Biochemist: Which surface of this bacterial cupin domain-containing protein does the antibody Fv cover? Numbering is sequential along each chain.

Target: MVIKELLEKLETSPIPVAGALHAGENFRVLVLAFKKGMILKEHKAHTPGKLTVVNGRVVYTEGEKKIPLSVYEHTDIPLGIPHTVEALEDSVCFLTQG

Starting Fv: VH: QVQLVQSGAEVKKPGASVKVSCKAFGYISGSNDAHWVRQAPGQGLEWVGWIQLFLDWTRYAQKFQGRVTMTRDTSISTAYMELSRLRSDDTAVYYCARYGFVGRKLESSWGQGTMVTVSS VL: DIQMTQSPSSVSASVGDRVTIACQASQYIDDLLNWYQQRPGKAPQLLIYKASKLASGVPSRFSGSGSGTDFTLTINSLQPEDFATYYCQQVYEFPLTFGGGTKLEIK

Modelled complex:
């Protein structure tokens, strides 16, 4: 029960949590979970991916570009470009890579 | 449910570096990161840092910033901590720890510890 | 950094006694506090998380309480295996600081 376990771990985490939902040789699906107000601080992706909101609402920021994402919305995360993700609500996202 | 096995004890001179490994055997439900904690002889626990095992996220205690690097290999089964510019007050047992679930209760798994002795 | 202060630093007690150990945070940490037991020569083990939740496999004679800045670990009816050092740790913000420890010794 990856998502439920991450949500329990989130209760004792000062930052967003992540875990693998499913992975194969050439792909990975990660789950990211946030409490309202948590920020995944500026970082770079080492693999291109797509961030999809499954529950809640986040803002994806890449330089001056701000993309609000609500339930079932998504954005591409390009390789090597600094970005942040801020949760406006308690949120669960999938990050698909591969 | 999981066993964490650390690399063996090390004796180093001041100014050197040490790299400690922590390999996980078995499955840890909900364990997606690793913590490093040290304990100087006769002293309490001190948190060194944290690494996310699936992503390149790390956080370090300020006193170690610039001297510690936490990594993982392409496999999620092994975490590493490297501490550089060692000094005598870095002498400690270094533990890796991971947290996971058994049912709905949290459980910790700790490595056996790696003694790092820094002496001239 | 959040400072965690444990008291007492040591306590002597007998099998069957009830012992309480205090932990105080230098600022509000909600209920985001863990307790650990460390037996001599062993790695620490999680006892309590989120101030009051028992970790897996922990006997019900252990309990935790508190929120905000003041926290207590209580051990009812001490057993021989409970003589160890106990640490609190806040998990509210990085760095995840530990208290100084409380050594529980056999009287």
């Amino acid at each position: 029960m990856v998502i439920k376990e991450l949500l329990e771990k989130l209760e004792t985490s000062p930052i967003p949590v992540a875990g693998a939902l499913h992975a194969g040789e050439n792909f990975r699906v990660l789950v990211l979970a946030f409490k309202k107000g948590m920020i995944l601080k500026e970082h770079k992706a080492h693999t291109p991916g797509k961030l999809t909101v499954v529950n809640g609402r986040v803002v994806y920021t890449e330089g001056e570009k701000k993309i609000p994402l609500s339930v079932y919305e998504h954005t591409d995360i390009p390789l090597g470009i600094p970005h942040t993700v801020e949760a406006l609500e308690d949120s669960v996202c999938f990050l698909t890579q591969g | 449910q999981v066993q964490l096995v650390q690399s063996g004890a090390e004796v180093k001179k001041p100014g050197a570096s040490v790299k400690v490994s922590c390999k996980a055997f078995g499955y840890i439900s909900g364990s997606n990161d690793a913590h490093w904690v040290r304990q100087a002889p006769g002293q309490g626990l001190e948190w060194v840092g944290w690494i996310q095992l699936f992503l390149d996220w790390t956080r370090y205690a300020q006193k170690f910033q610039g001297r510690v690097t936490m990594t993982r290999d392409t496999s999620i089964s092994t975490a590493y901590m490297e501490l550089s510019r060692l000094r005598s007050d870095d002498t400690a047992v270094y533990y890796c720890a991971r947290y996971g679930f058994v049912g709905r209760k949290l459980e910790s798994s700790w490595g056996q510890g790696t003694m790092v002795t820094v002496s001239s | 950094d959040i400072q965690m202060t444990q008291s007492p630093s040591s306590v002597s007690a007998s099998v069957g006694d009830r012992v309480t150990i205090a932990c105080q945070a230098s600022q509000y940490i909600d209920d985001l506090l863990n307790w650990y037991q460390q037996r001599p020569g062993k790695a620490p083990q999680l006892l309590i998380y989120k101030a009051s939740k028992l970790a897996s496999g922990v006997p019900s004679r252990f309990s935790g309480s508190g929120s905000g800045t003041d926290f207590t670990l209580t051990i009812n009816s001490l057993q021989p295996e409970d003589f160890a050092t106990y640490y609190c740790q806040q998990v509210y913000e990085f760095p995840l600081t530990f208290g100084g420890g409380t050594k529980l010794e056999i009287k």

Structural biologist: It covers a charged helix bearing target E5, E8, K9 and E11, a loop at P14 and I15, and largely nonpolar strand positions including A18, A20 and L30. All structures and binding effects here are predicted by computation, not measured in a laboratory.

Biochemist: Call the running best the parent. What does VH Y99F + VL Y92K do?

Structural biologist: It outperforms in silico and becomes the parent. VH 99 hydrogen-bonds to target K9 through its backbone, which needs no hydroxyl, and VL 92 still grazes target P14. VH R59 gains contact with target I15, while VH N32 loses its bond to target A18. None of this clearly explains the gain.

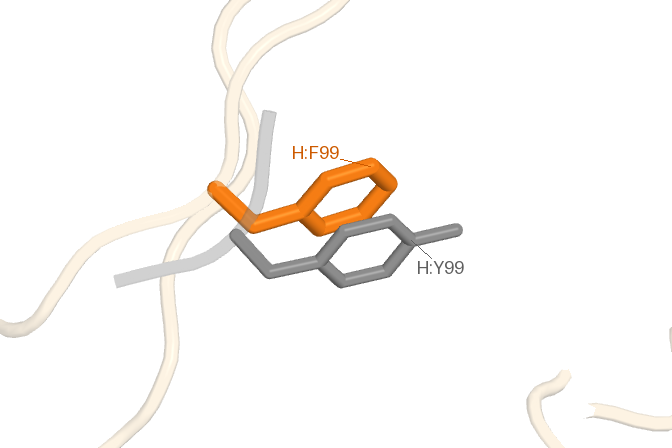
VH Y99F, old side chain gray and new orange, with no target residue (blue in close-ups) near enough to draw. Only one of the repeated predictions is pictured each time, with dashes for its possible hydrogen bonds; some don't hold up in repeat predictions, and the text doesn't count them.

Biochemist: And VH N32R + VH F54Y?

Structural biologist: It comes out behind in the prediction. Tyrosine keeps phenylalanine's packing and adds target R28, but arginine gives up asparagine's fit against target A18 and G19. VH S29 and G30 lose hydrogen bonds to the helix, suggesting arginine disturbs CDR-H1.

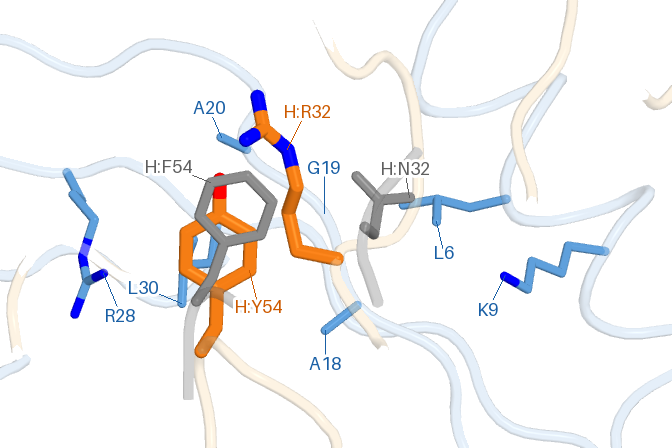
VH N32R + VH F54Y beside target A18, G19, A20 and R28.

Biochemist: What about VH D56G + VL F94R?

Structural biologist: It is far inferior by the score, with no reliable placement. VH D56 only brushes target H46, whereas VL F94 rests on target P14 and I15, so putting charge on that nonpolar loop is the likelier problem.

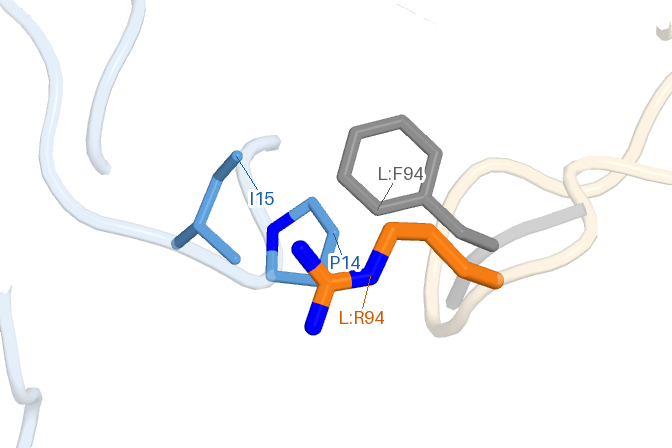
VL F94R beside target P14 and I15.

Biochemist: VH D33S + VH F54Y + VL F94R?

Structural biologist: That variant underperforms badly in silico, and its binding mode is uncertain. It alters two aromatic contacts and removes an acid near target K9, so the causes are entangled.

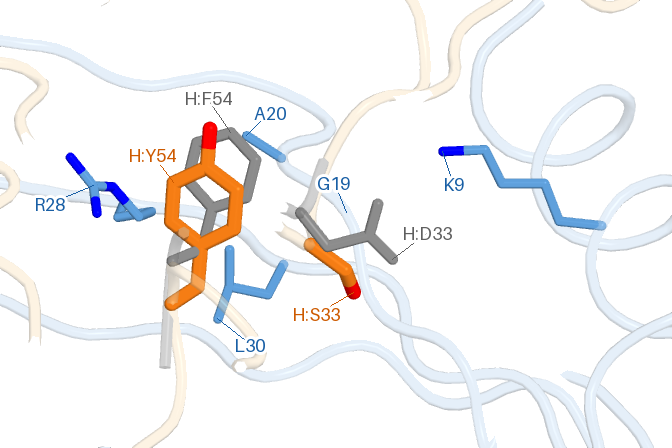
VH D33S + VH F54Y near target K9, A20 and L30.

Biochemist: How does VH F54K + VL V91L fare?

Structural biologist: It comes out far behind in the prediction, without a dependable complex. VL V91 is peripheral, but VH F54 lies across target G19, A20 and L30. Lysine probably suits neither that nonpolar patch nor nearby target R28.

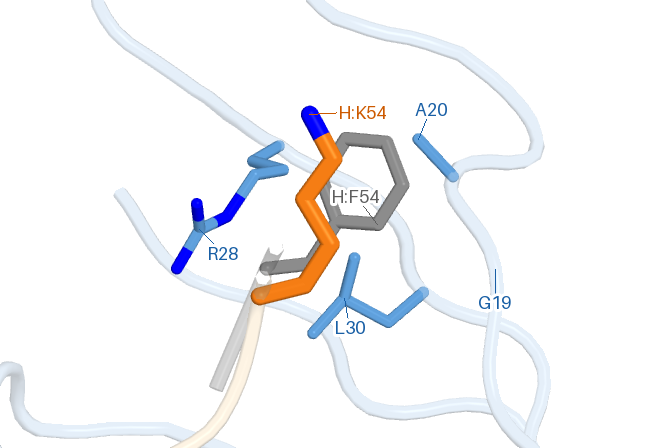
VH F54K beside target G19, A20, R28 and L30.

Biochemist: And VH D33S + VH L55F?

Structural biologist: It is far inferior by the score and cannot be placed confidently. Phenylalanine may crowd the spot where leucine meets target L30, or losing the acid near target K9 may matter.

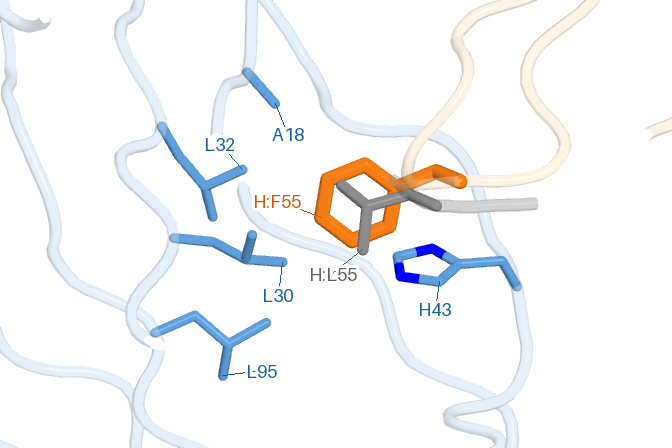
VH L55F near target A18, L30 and L32.

Biochemist: What about VH F54Y + VL F94R?

Structural biologist: It underperforms heavily in silico, again with an unresolved interface. Changing these rings, which cover the target's strands and loop, is therefore costly even with VH D33 intact.

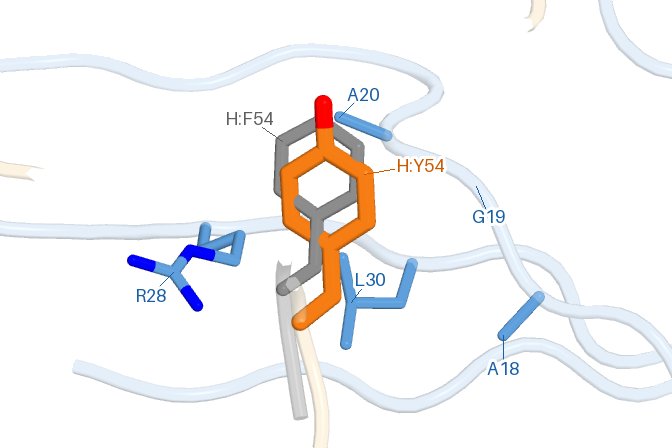
VH F54Y beside target G19, A20, R28 and L30.

Biochemist: VH N32K + VH F54Y?

Structural biologist: It comes out far behind in the prediction. Both positions keep their packing, with lysine adding target L6 and tyrosine target R28. Yet the same CDR-H1 hydrogen bonds vanish as with arginine, and VH R59 leaves target I15. Extra packing apparently cannot compensate.

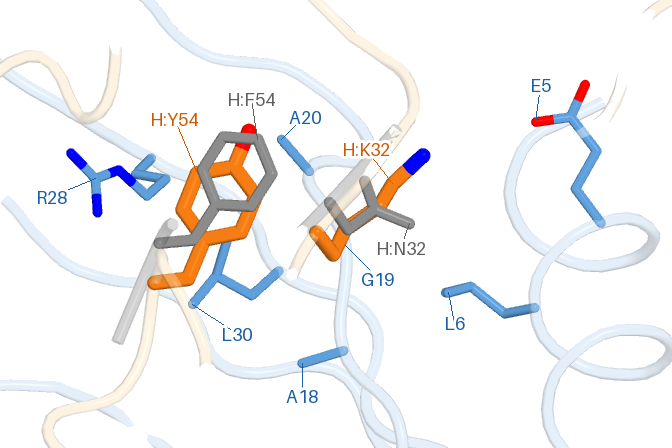
VH N32K + VH F54Y near target L6, A18, G19 and R28.

Biochemist: How about VH L55I + VL L32Y?

Structural biologist: It is inferior by the score. Isoleucine trades target L30 for target A18 and L32, while the VL tyrosine stays against target T12. CDR-H1 gains hydrogen bonds, but VH R59 and F101 lose contact with target I15 and E5, respectively. The rearranged packing may be the cost.

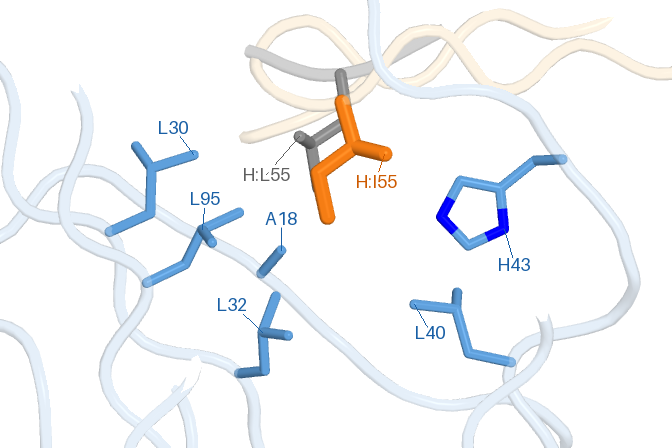
VH L55I among target A18, L30, L32 and L40.

Biochemist: And VH D33G + VL F94P?

Structural biologist: It underperforms severely in silico, giving no trustworthy structure. Proline probably cannot cover target P14 and I15 as phenylalanine does, while glycine removes the charge near target K9 and may loosen CDR-H1.

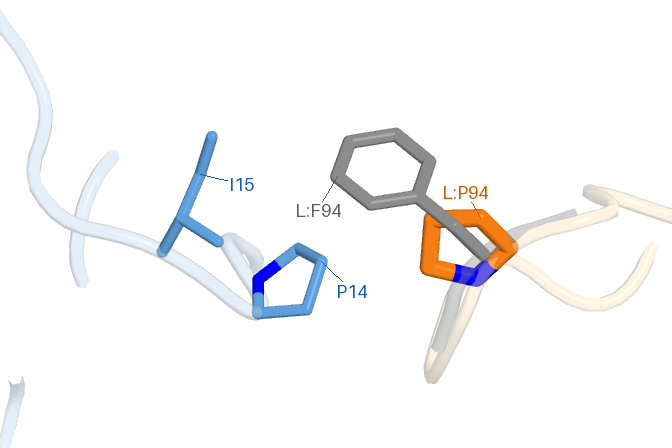
VL F94P, laid onto the parent's pose, beside target P14 and I15.

Biochemist: What does VH G30S + VH E107R do?

Structural biologist: It comes out ahead in the prediction and becomes the parent. Glycine bonds to target E5 and K9 through its backbone; serine keeps the K9 bond and both hydrogen-bonds to and nestles against E5. That plausibly helps. VH 107 has no lasting target contact either way, though its charge reversal could contribute.

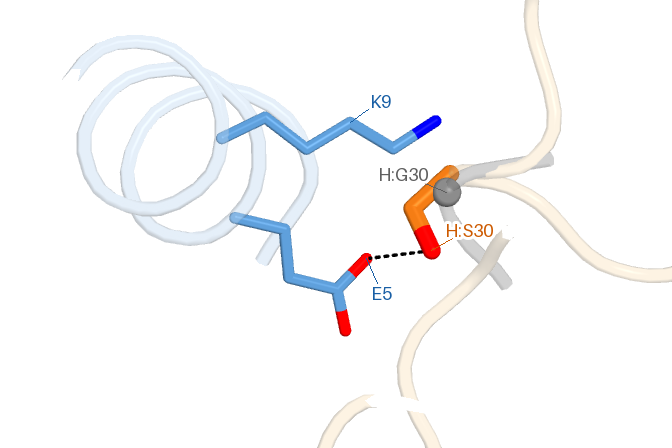
VH G30S beside target E5 and K9.

Biochemist: VL D30S + VL L32K?

Structural biologist: It is about level by the score, so the parent stays. VL 30 remains off the interface. Lysine retains leucine's contact with target T12 and bonds to target E11's backbone. VL K53 replaces VH R104 as target E8's salt-bridge partner, and VL K50 loses its bridge to target E11, so the changes seem to cancel.

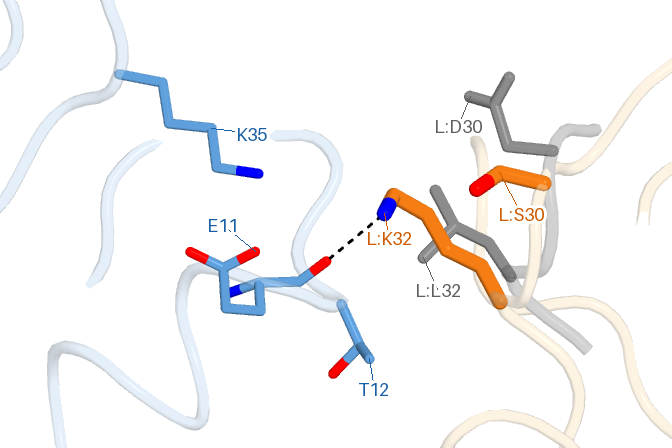
VL D30S + VL L32K near target E11, T12 and K35.

Biochemist: And VH N32D + VH Q52H + VL L32K?

Structural biologist: It is superior by the score, and all three substitutions carry forward. Aspartate swaps packing at target A18 and G19 for a salt bridge with target K9, despite lying near the acidic E5. Histidine preserves glutamine's bond to target A18's backbone, while VL 32 leaves target T12 and just skims E11. The Fv shifts: VH S30 moves from target K9 to A20's backbone, and VH F54 loses target G19 and R28. No single substitution can take the credit.

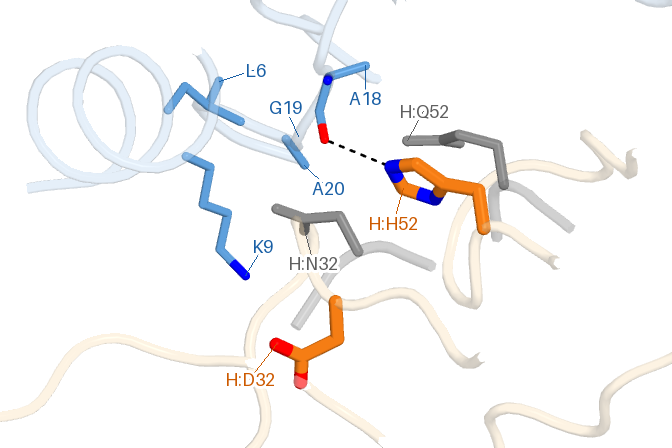
VH N32D + VH Q52H near target K9, A18 and G19.

Biochemist: What about VH D56S + VL V91R?

Structural biologist: It outperforms in silico and is the new parent. Neither residue at VH 56 engages the target steadily, and arginine adds only a glancing contact with target T12 to valine's with P14. The contacts leave this gain unexplained.

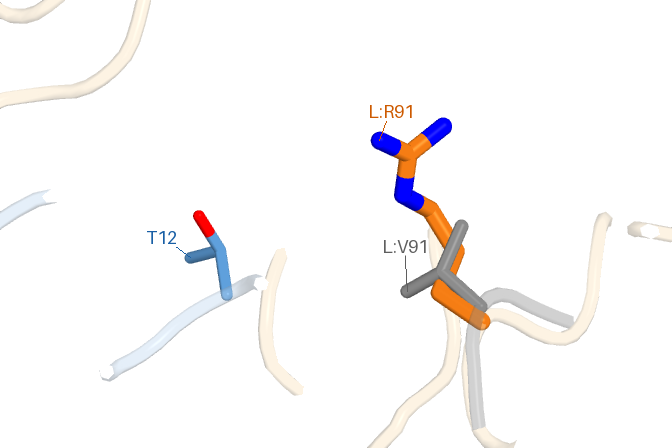
VL V91R near target T12.

Biochemist: How does VH S30G + VH H52N fare?

Structural biologist: It comes out behind in the prediction. Both positions still bond to the target backbone, at A20 and A18. VH D33 gains a salt bridge to target K9, but VH S31 shifts its packing from target K9 to E5, and VL Y49 loses target T12. The cause is unclear.

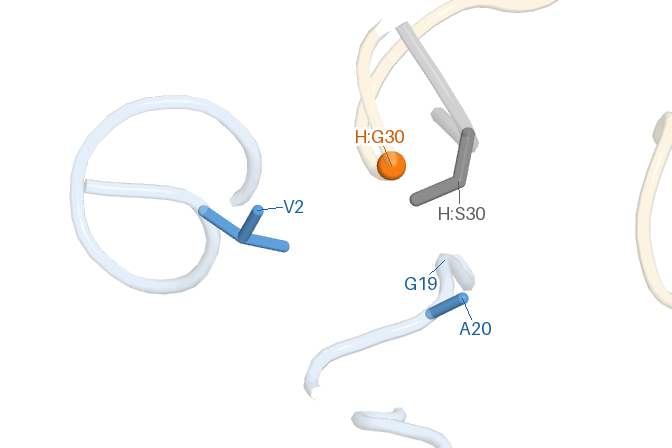
VH S30G beside target V2, G19 and A20.

Biochemist: And VH Y27F + VH S30I + VL E93D?

Structural biologist: It is far inferior by the score, with no credible docking. VH Y27 and VL E93 only graze the target, whereas VH S30 bonds to target A20's backbone. Bulky isoleucine, lacking a hydroxyl, is my main suspect.

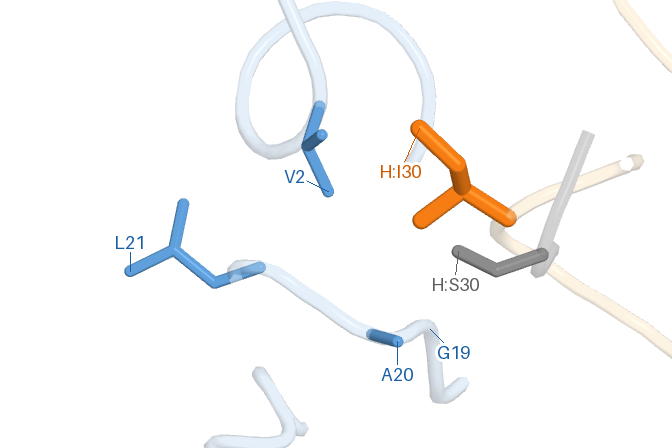
VH S30I near target V2, G19, A20 and L21.

Biochemist: Which design is best overall?

Structural biologist: The one carrying VH G30S + N32D + Q52H + D56S + Y99F + E107R and VL L32K + V91R + Y92K. It comes out far ahead of the start in the prediction, with a confidently modelled interface.

Final Fv: VH: QVQLVQSGAEVKKPGASVKVSCKAFGYISSSDDAHWVRQAPGQGLEWVGWIHLFLSWTRYAQKFQGRVTMTRDTSISTAYMELSRLRSDDTAVYYCARFGFVGRKLRSSWGQGTMVTVSS VL: DIQMTQSPSSVSASVGDRVTIACQASQYIDDKLNWYQQRPGKAPQLLIYKASKLASGVPSRFSGSGSGTDFTLTINSLQPEDFATYYCQQRKEFPLTFGGGTKLEIK

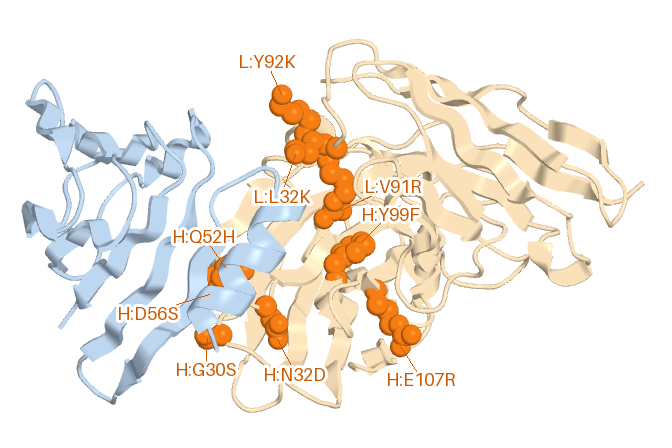
The final complex, target pale blue and Fv pale orange, with side chains that differ from the start as orange spheres.

Biochemist: So what does this target want from a binder?

Structural biologist: The predictions favor aromatic and aliphatic cover for its nonpolar surface: VL F94 and VH W50 on the target's P14–I15 loop, VH F54 on target A20, VH L55 on target L30, and VH W57 on target A18 and L40. They also favor hydrogen bonds to the strand backbone from a small serine at VH 30 and histidine at VH 52.

Along the helix, they favor serines at VH 29 and 31 for target E5, a short aspartate at VH 32, the VH F101 ring against target E8 and K9, VL Y49 on target T12, and VL K50 paired with target E11.

They disfavor long basic residues at VH 32, bulk at VH 30, and replacing VH D33, F54, L55 or VL F94. Those substitutions all come in combinations, so each warning is an inference.